Side-chain swaps in a minibinder for FliW

The target is the flagellar assembly factor FliW from Nocardioidaceae.

Target sequence: MDIPVIELAHPMPGFPADERFALVRLDDTGVLHGFRSLDSDDLQFVVVPPAPFYPDYAPEIADDVADELGISSDSADDVLVLLVVRAGATLADTTVNLRAPLVVNPATRRASQVILDDVALPLAAPLVA

Starting binder: SNPLAVVEEAYFDKETGKYYIVTEDGEEYEFDTEEELIEKGKEIFREYVSDEEMLRKFVILLKLKLYKSKFNN

The predicted pose of the binder on its target:
């Protein structure tokens, strides 16, 4: 799915000046996406949906986050939950952040990286286990 | 052992303009295109695993590594 302008409700950690991003497909299967800053020329994150990799991953979105992103109970199924990917030195060292998913509401074009309360969720889980 | 490790590295080299696979055994393959790399990577992986779901995940890993090597990280 391509979304030309997404407004962050809260900045990504480490990038306080980047408020607007595009979501861009990176591959023909639609799994890999770029989350690219429109405020900085060189900033992007690679993100993936959890289902192909962690099919049991089903984070609960807190009510205040849902309100900030304009998520209603009727529209919750349309919300994107995406994992931020970090490439390692080798193919097998590629990780995703299960503790801080990127939550995107396509209907409102608002997003936030959400820090989940479950401290057992890893910040760097292998993308393929 | 982890079958995803049969290909240790996959990357695009900006200086040569070519694509490379390095296997865990140290063999290196050179390609002109991403598509050729992906097809060879599938061929290598299928020697070890027949699971089509695992193959799809492996291909996504290859594409991710190639993308990261082209553009930054």
């Amino acid at each position: 799915m391509d979304i030309p302008v997404i407004e962050l409700a809260h900045p990504m950690p480490g990038f306080p000046a980047d408020e607007r991003f595009a979501l861009v497909r990176l591959d023909d299967t639609g799994v890999l996406h770029g989350f690219r800053s429109l405020d900085s020329d060189d900033l992007q994150f690679v993100v993936v949906p959890p289902a192909p990799f962690y099919p049991d991953y089903a984070p609960e979105i807190a009510d205040d986050v849902a309100d900030e992103l304009g998520i209603s109970s009727d529209s919750a199924d349309d919300v994107l939950v995406l994992l931020v990917v970090r490439a390692g030195a080798t193919l097998a060292d590629t990780t995703v952040n299960l503790r801080a998913p990127l939550v995107v509401n396509p209907a409102t074009r608002r997003a936030s990286q959400v820090i989940l309360d479950d401290v057992a969720l890893p910040l760097a889980a292998p993308l393929v286990a | 052992s982890n079958p995803l490790a049969v290909v240790e590295e996959a990357y695009f080299d900006k200086e040569t303009g070519k694509y490379y696979i390095v296997t865990e055994d140290g063999e290196e393959y050179e390609f002109d295109t991403e598509e050729e790399l992906i097809e060879k990577g599938k061929e290598i992986f299928r020697e070890y695993v027949s699971d089509e779901e695992m193959l799809r995940k492996f291909v996504i890993l290859l594409k991710l590594k190639l993308y990261k090597s082209k553009f930054n990280n």

All structures and effects described here come from a predictive model, not from measurement, and real binding may differ.

The first step is V7->I/K57->P. The binder's V7, in a loop, only grazes target L91, while K57, in the binder's second helix, lies against target F53 and V128 and hydrogen-bonds to the backbone of target P52. The variant shows far poorer predicted binding, and the starting design remains the running best. The model cannot place this variant on the target with any certainty. Proline is the natural suspect, since it removes the lysine side chain and tends to disrupt helices, but the two swaps are not tested separately.

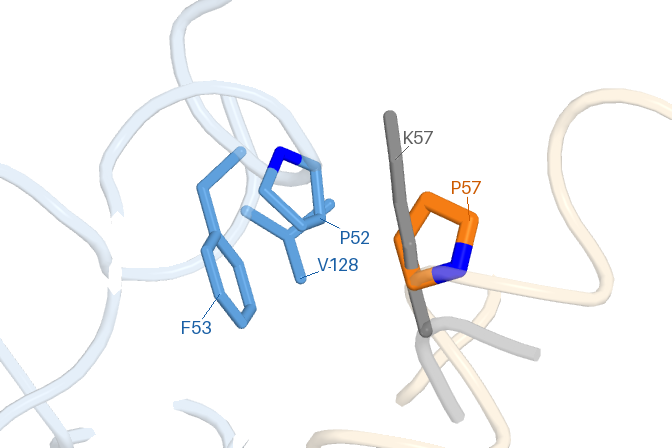
K57->P beside target P52, F53 and V128, with the old side chain in gray, the new one in orange and the target's residues in blue. These views use one predicted model apiece and draw its polar contacts as dashes; the description keeps to bonds found in a majority of the models.

Step 2 is L4->W, at a binder loop position that rests on target V128. As a variant of the running best, L4->W is predicted to be a much stronger binder, and it is carried forward. Tryptophan keeps the contact with V128 and also reaches target A129. Its broad ring probably covers this nonpolar end of the target chain more fully than leucine can.

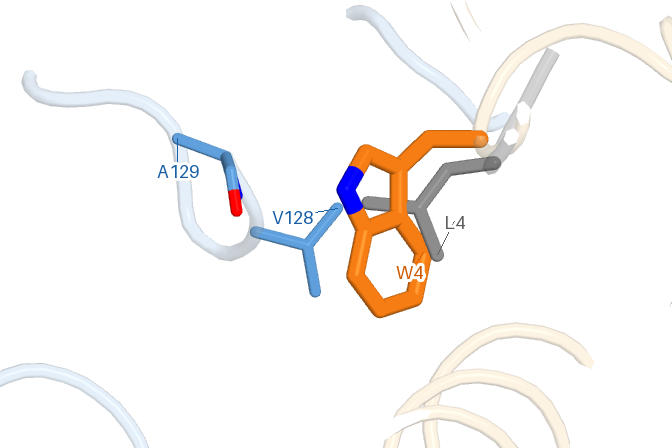
L4->W with target V128 and A129.

Step 3, A10->D, changes an alanine in the binder's first strand that sits just within reach of target L91. Predicted affinity goes down, and the swap is dropped. Aspartate makes the same marginal contact, and binder L64 picks up target A87. A likely cost is the placing of a charged group, which prefers water, beside a hydrophobic leucine.

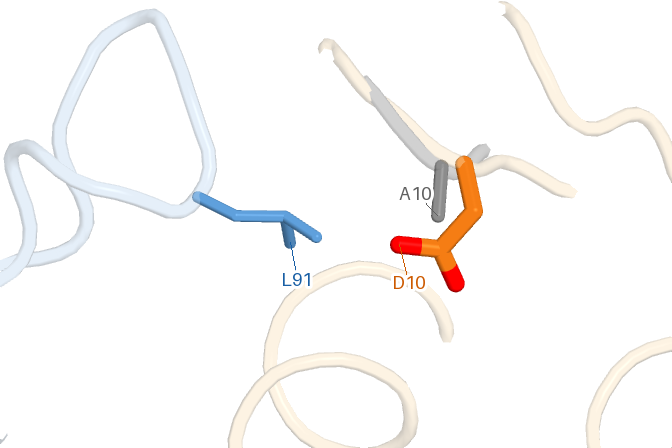
A10->D with target L91.

Step 4 is V7->A. In the running best, this loop valine sits against target L91. The variant shows much poorer binding in the model and is set aside. No reliable bound arrangement emerges, so there are no new contacts to inspect. The valine's branched side chain may be needed to enclose L91 or to hold the binder's loop in shape.

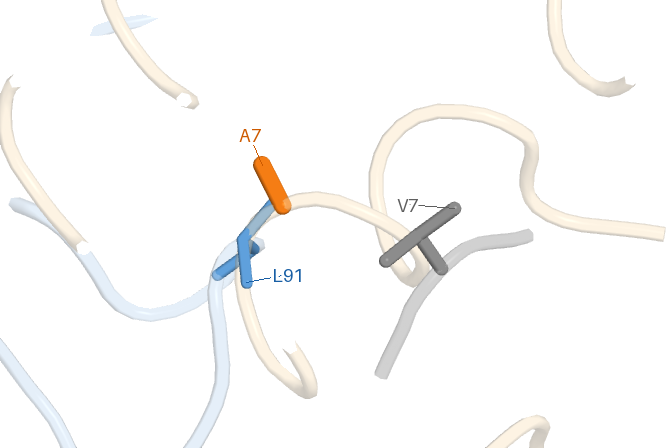
V7->A near target L91, with the variant laid onto the earlier design's pose.

Step 5, I60->F, is in the second helix, where the isoleucine touches target V31, L32 and F53. This variant is expected to be a far weaker binder than the running best, so I60 stays. Phenylalanine keeps those neighbors and adds target V48 and L127, but binder Y67 loses its hydrogen bond to target R36. The larger ring may shift the way the helix sits, gaining local contact at the expense of the fit farther along.

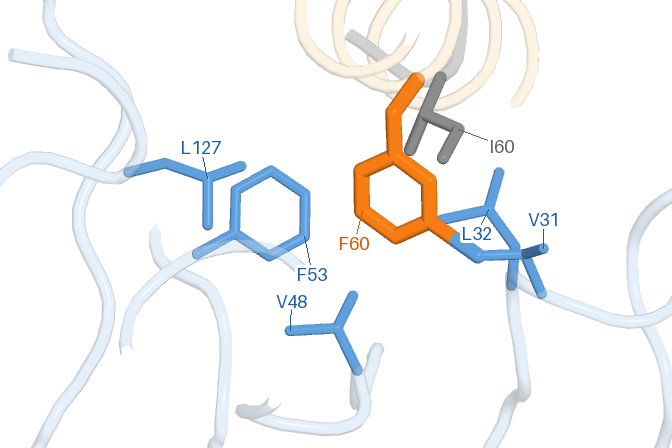
I60->F among target V31, L32, V48, F53 and L127.

Step 6 is W4->L/A10->P, which replaces the tryptophan lying on target V128 and A129 and the alanine at the fringe of target L91. Computed affinity falls, and neither swap is kept. L4 now meets target L91 and A92, and P10 also presses on L91. Binder F58 moves from L91 to V128, while binder E8 loses its contact with target T90 and its backbone hydrogen bond with L91. Giving up the helpful tryptophan could account for the decline, so the effect of proline itself is unclear.

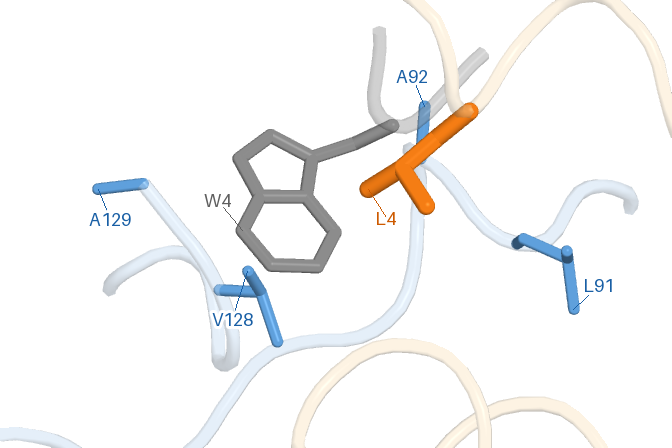
W4->L with target L91, A92, V128 and A129.

Step 7, A10->I, puts a branched hydrophobic side chain where the binder's alanine brushes target L91. The variant shows poorer predicted binding, and alanine stays. Isoleucine does make fuller contact with L91, but binder L62 loses its own contact with that residue. The space around L91 seems to be occupied already, so that added bulk displaces a neighbor.

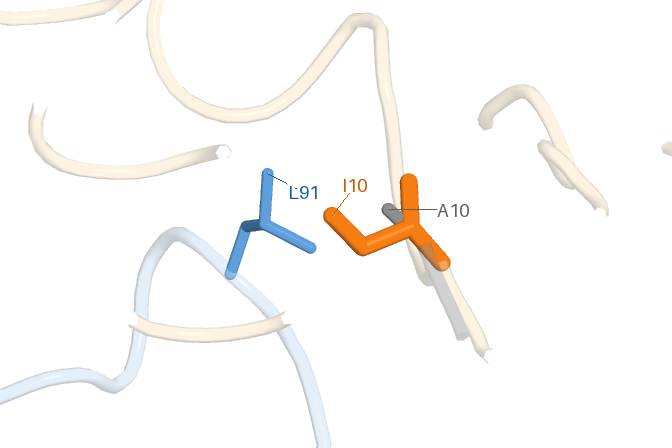
A10->I with target L91.

Step 8 is I60->T, at the helix position facing target V31, L32 and F53. The variant is modelled as a roughly equally effective binder, and the running best is unchanged. The smaller, more polar threonine touches only L32. Taken with the phenylalanine result, this suggests that position 60 can spare some contact much more easily than it can accept extra bulk.

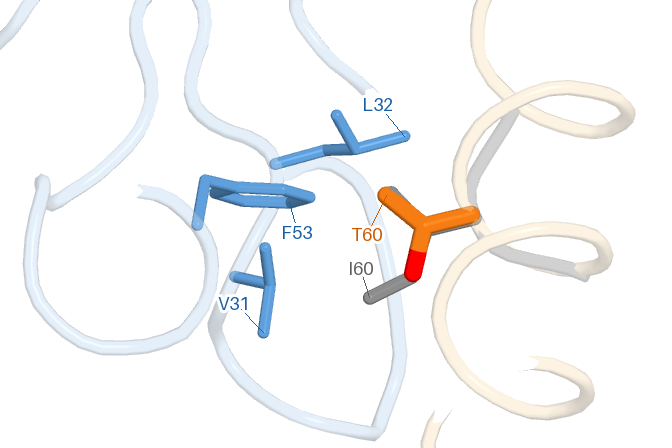
I60->T with target V31, L32 and F53.

Step 9 is E9->R/E28->K. Binder E9, in the first strand, skims target A89 and L91, and binder E28, in the third strand, has no lasting contact with the target. Predicted affinity goes up, and both swaps join the running best. The contacts do not explain the gain, as R9 is just as peripheral and K28 still has no steady partner. FliW is rich in acidic residues, so turning negative charges positive may improve long-range attraction, though neither swap can be credited alone.

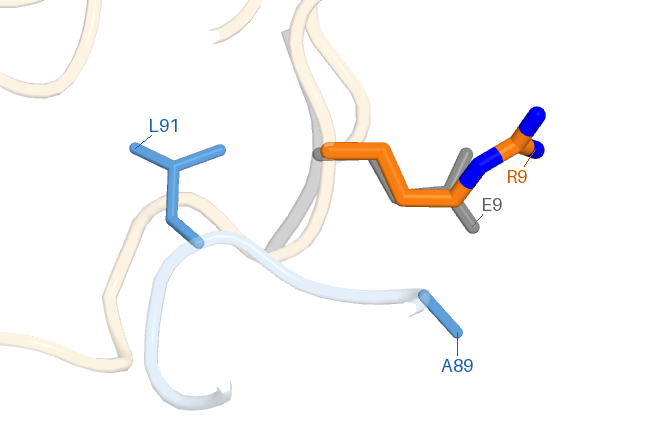
E9->R near target A89 and L91.

Step 10 is E8->D/F71->V. Binder E8 lies against target T90 and forms a backbone-to-backbone hydrogen bond with target L91, while F71, late in the second helix, lightly touches target Q44. The variant shows far poorer computed binding and is discarded. D8 still meets T90 and bonds to the backbone of L91, but the backbone-to-backbone pairing is gone, and V71 makes no consistent contact. Binder I60 and L61 gain contacts, whereas W4 loses target A129, K57 its bond to target P52, and F58 its hold on L91. The binder appears to sit differently, and either swap could be responsible.

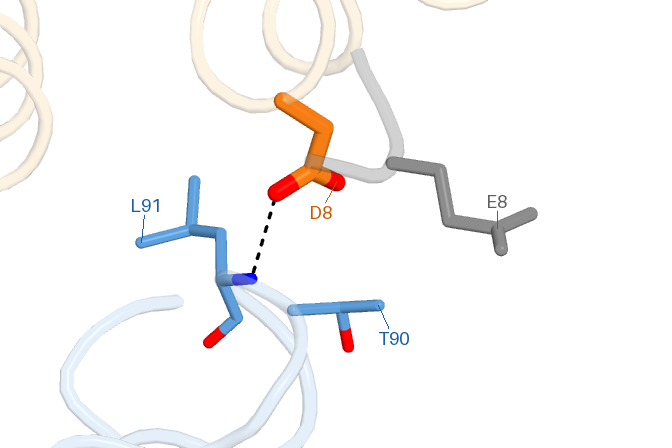
E8->D with target T90 and L91.

Step 11, L62->V, shortens a second-helix leucine that leans on target L91. The result is predicted to be a much weaker binder, so L62 is retained. The model finds no dependable way to dock the variant. Valine has less reach than leucine and is less at home in a helix, so the damage could lie in the contact with L91, in the binder's own fold, or in both.

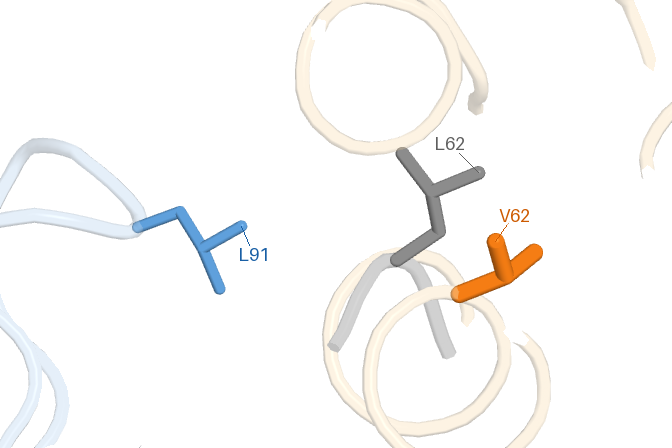
L62->V with target L91.

Step 12 is K63->R/Y67->I, both in the second helix. K63 forms a salt bridge with target D28, and Y67 nestles against target L26, Q44 and V46 while hydrogen-bonding to target R36 and Q44. Predicted affinity drops steeply, and the pair is rejected. The modelled complex is too uncertain to read. Isoleucine has neither the flat ring nor the hydroxyl of tyrosine, which makes it a plausible cause, but this step cannot separate the swaps.

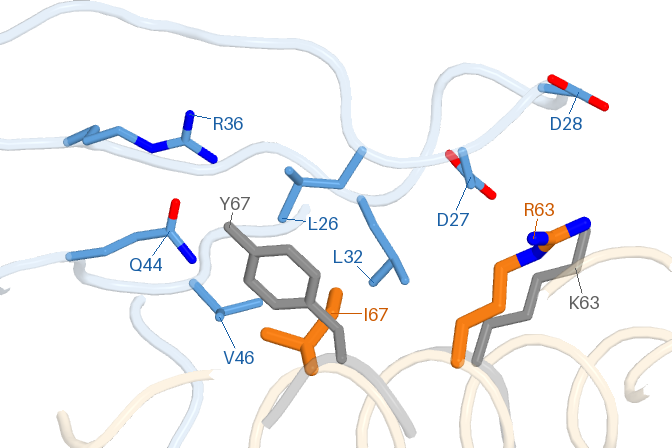
Y67->I and K63->R with target L26, D27, D28, L32, R36, Q44 and V46.

Step 13, E47->K, reverses a charge in the binder's first helix, at a position with no regular target contact. The variant shows essentially unchanged binding in the prediction and is not adopted. Lysine finds no partner either. If overall charge explains step 9, the benefit apparently depends on where the charge sits or on how much has already been added.

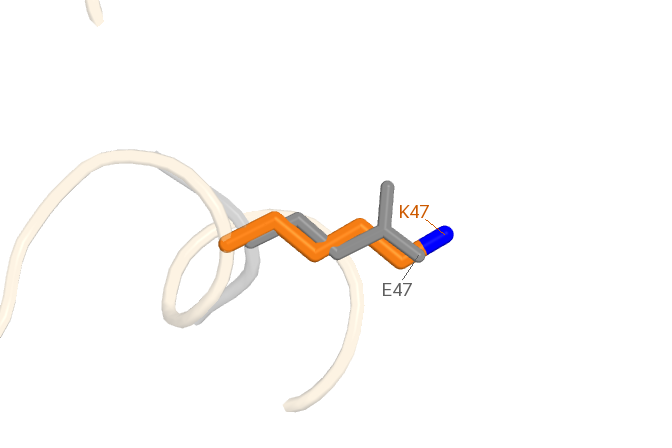
E47->K, with no target residue close enough to be drawn.

Step 14 is K65->Y. This second-helix lysine lies along target L91 and hydrogen-bonds to the backbone of target G88. As a variant of the running best, K65->Y is a stronger binder in the model, and it is carried forward. Tyrosine preserves those interactions, adds contact with target A87 and T90, and hydrogen-bonds to target T94 and the T90 backbone. Elsewhere, binder F71 settles against target Q44, while binder L62, L64 and K68 let go of target L91, T94 and V46, respectively. Tyrosine probably suits this target loop because it offers both a ring to rest against and a hydroxyl for the loop's polar groups.

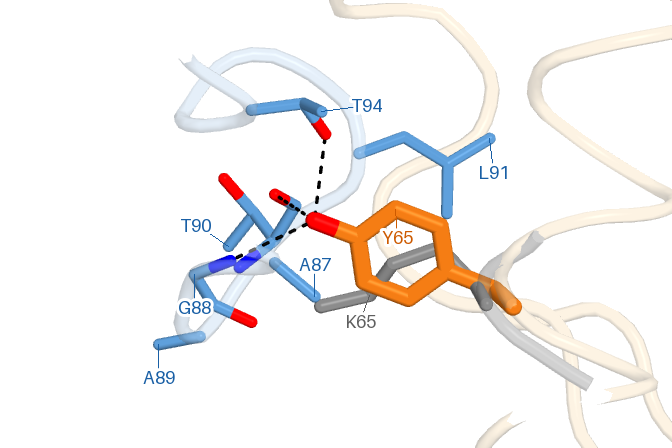
K65->Y with target A87, G88, A89, T90, L91 and T94.

Step 15, R9->K/K63->R, keeps the positive charge at both binder positions. R9 is at the edge of target A89 and L91, and K63 pairs with target D28. Predicted affinity stays about the same, and the running best stands. K9 remains peripheral, R63 gives up the salt bridge and only skirts target D27 and L32, and binder L61 gains target V128. The bridge therefore looks dispensable, which points toward Y67->I as the main problem in step 12.

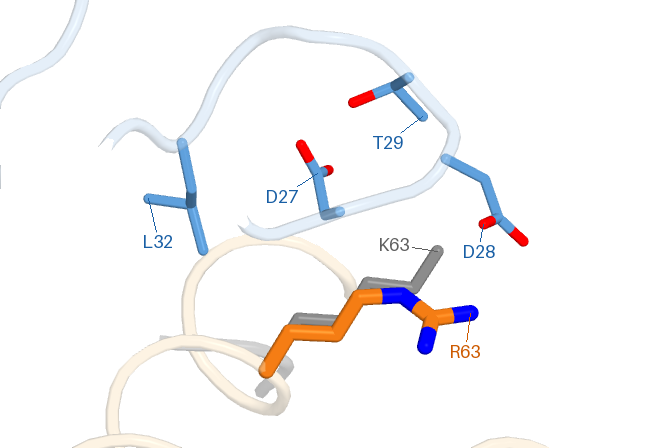
K63->R with target D27, D28, T29 and L32.

Step 16 is K68->W, at a second-helix position in contact with target A87. The variant shows much the same predicted binding, and lysine stays. Tryptophan spreads over target V46, V85, R86 and A87, and binder Y65 adds packing against target T94. However, binder K57, F58 and L64 lose touch with target V128, L91 and V85, respectively, so the gains and losses may simply cancel.

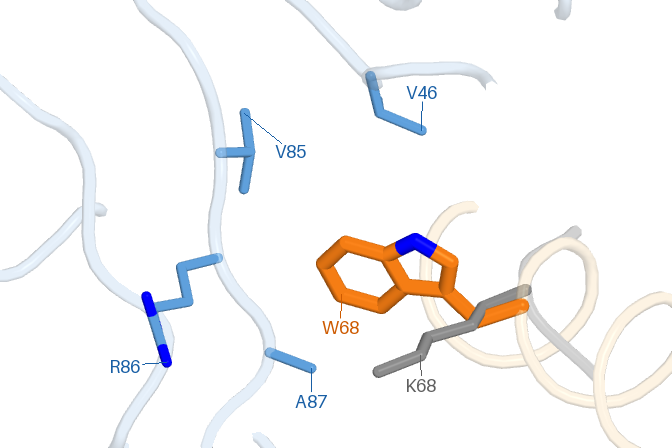
K68->W with target V46, V85, R86 and A87.

Step 17 is E8->V/L61->A. Binder E8 touches target T90 and pairs with the backbone of target L91, and L61, in the second helix, sits against target L91 and T94. This variant is computed to be a far weaker binder and is dropped. V8 makes only glancing contact with the target loop, and A61 reaches L91 alone. Binder L62 and L64 pick up L91 and T94, but W4 loses a hydrogen bond to the backbone of target A129, and K57 loses target V128. Both swaps seem to loosen the grip on the same loop, and their shares cannot be told apart.

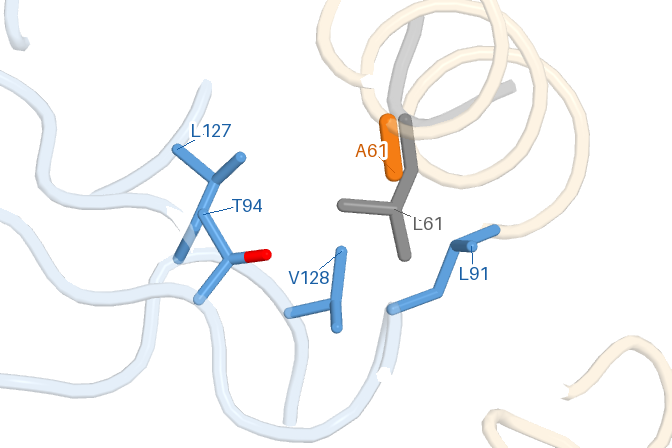
L61->A with target L91, T94, L127 and V128.

Step 18, A10->Y, replaces the strand alanine bordering target L91 with an aromatic residue. Predicted affinity goes down sharply, and A10 remains. Tyrosine contacts L91, but binder V7 comes off that residue, E8 comes off target T90, and W4 trades target A129 for A92. As with isoleucine, a larger side chain here appears to win its contact by crowding out others.

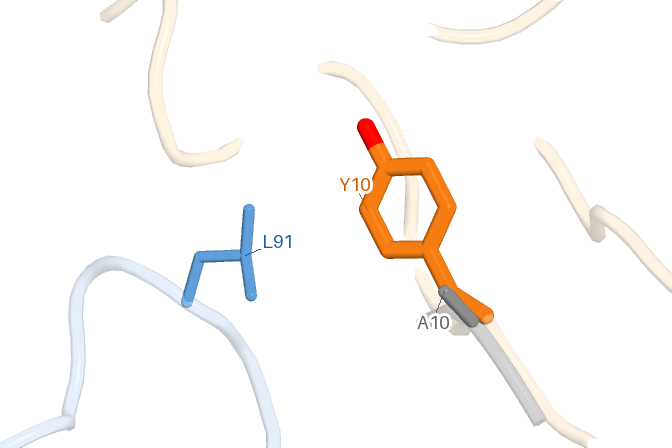
A10->Y with target L91.

Step 19 is K57->F, where the binder's lysine rests against target F53 and V128. The variant shows far poorer modelled binding and is not kept. Phenylalanine touches target P52 and F53 but leaves V128, which binder L61 now meets. These modest changes do not readily explain so large a loss. A flexible, positively charged side chain may suit this part of an acidic target better than a rigid, neutral ring.

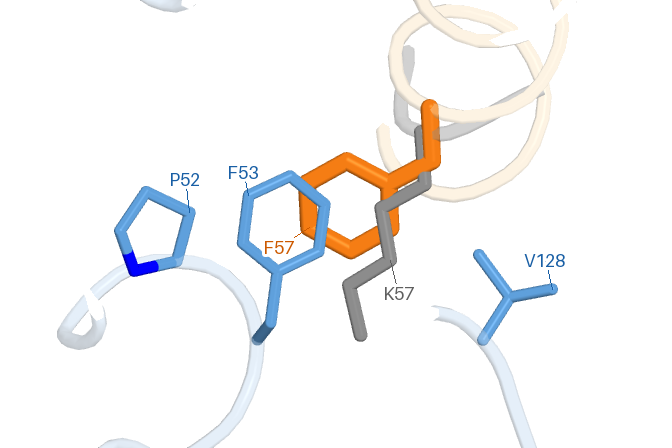
K57->F with target P52, F53 and V128.

The best design overall is the one from step 14, which carries L4->W/E9->R/E28->K/K65->Y. It is predicted to bind far better than the starting design, and the model is confident about its interface.

Final binder: SNPWAVVERAYFDKETGKYYIVTEDGEKYEFDTEEELIEKGKEIFREYVSDEEMLRKFVILLKLYLYKSKFNN

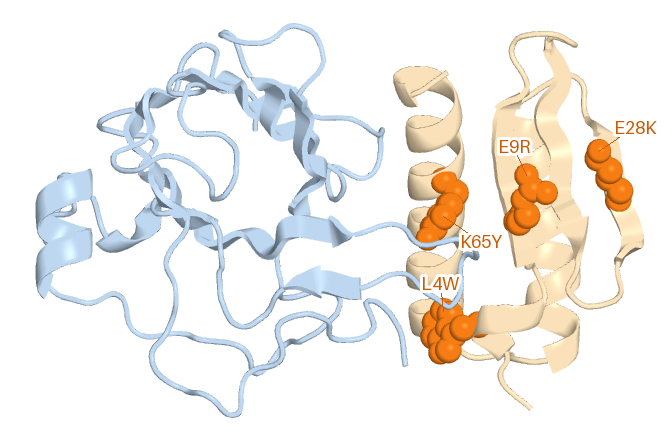
The whole final complex, with the target in pale blue, the binder in pale orange and the side chains that differ from the start as orange spheres.

The predictions favor a binder that fits closely around the FliW loop from A87 to T94, and especially around L91. Binder V7, F58 and L61 supply hydrophobic contact there, E8 pairs backbone to backbone, and a tyrosine at 65 combines packing with hydrogen bonds. Nearby, position 10 does best as a small alanine, and position 62 prefers leucine to valine. At the end of the target chain, V128 and A129 favor a broad tryptophan at binder position 4.

Along the rest of the second helix, the model favors lysine at 57, a medium-sized or smaller side chain such as isoleucine or threonine at 60, and probably tyrosine at 67, where it can bond to target R36 and Q44. Binder L64 covers target L32, V46 and V85, although no swap tests it. Positions 63 and 68 appear more forgiving. Positive charge at 9 and 28 helps when introduced together, while at 47 it makes little difference.

The changes to avoid, according to these predictions, are trimming binder V7 or L62, putting bulk or negative charge at 10, and placing phenylalanine at 57 or 60. Proline in the second helix and disturbance of the backbone pairing at 8 also look risky, though both appear only in combined swaps. A larger side chain often touches more of FliW without improving predicted binding, so each new contact has to be weighed against those it displaces.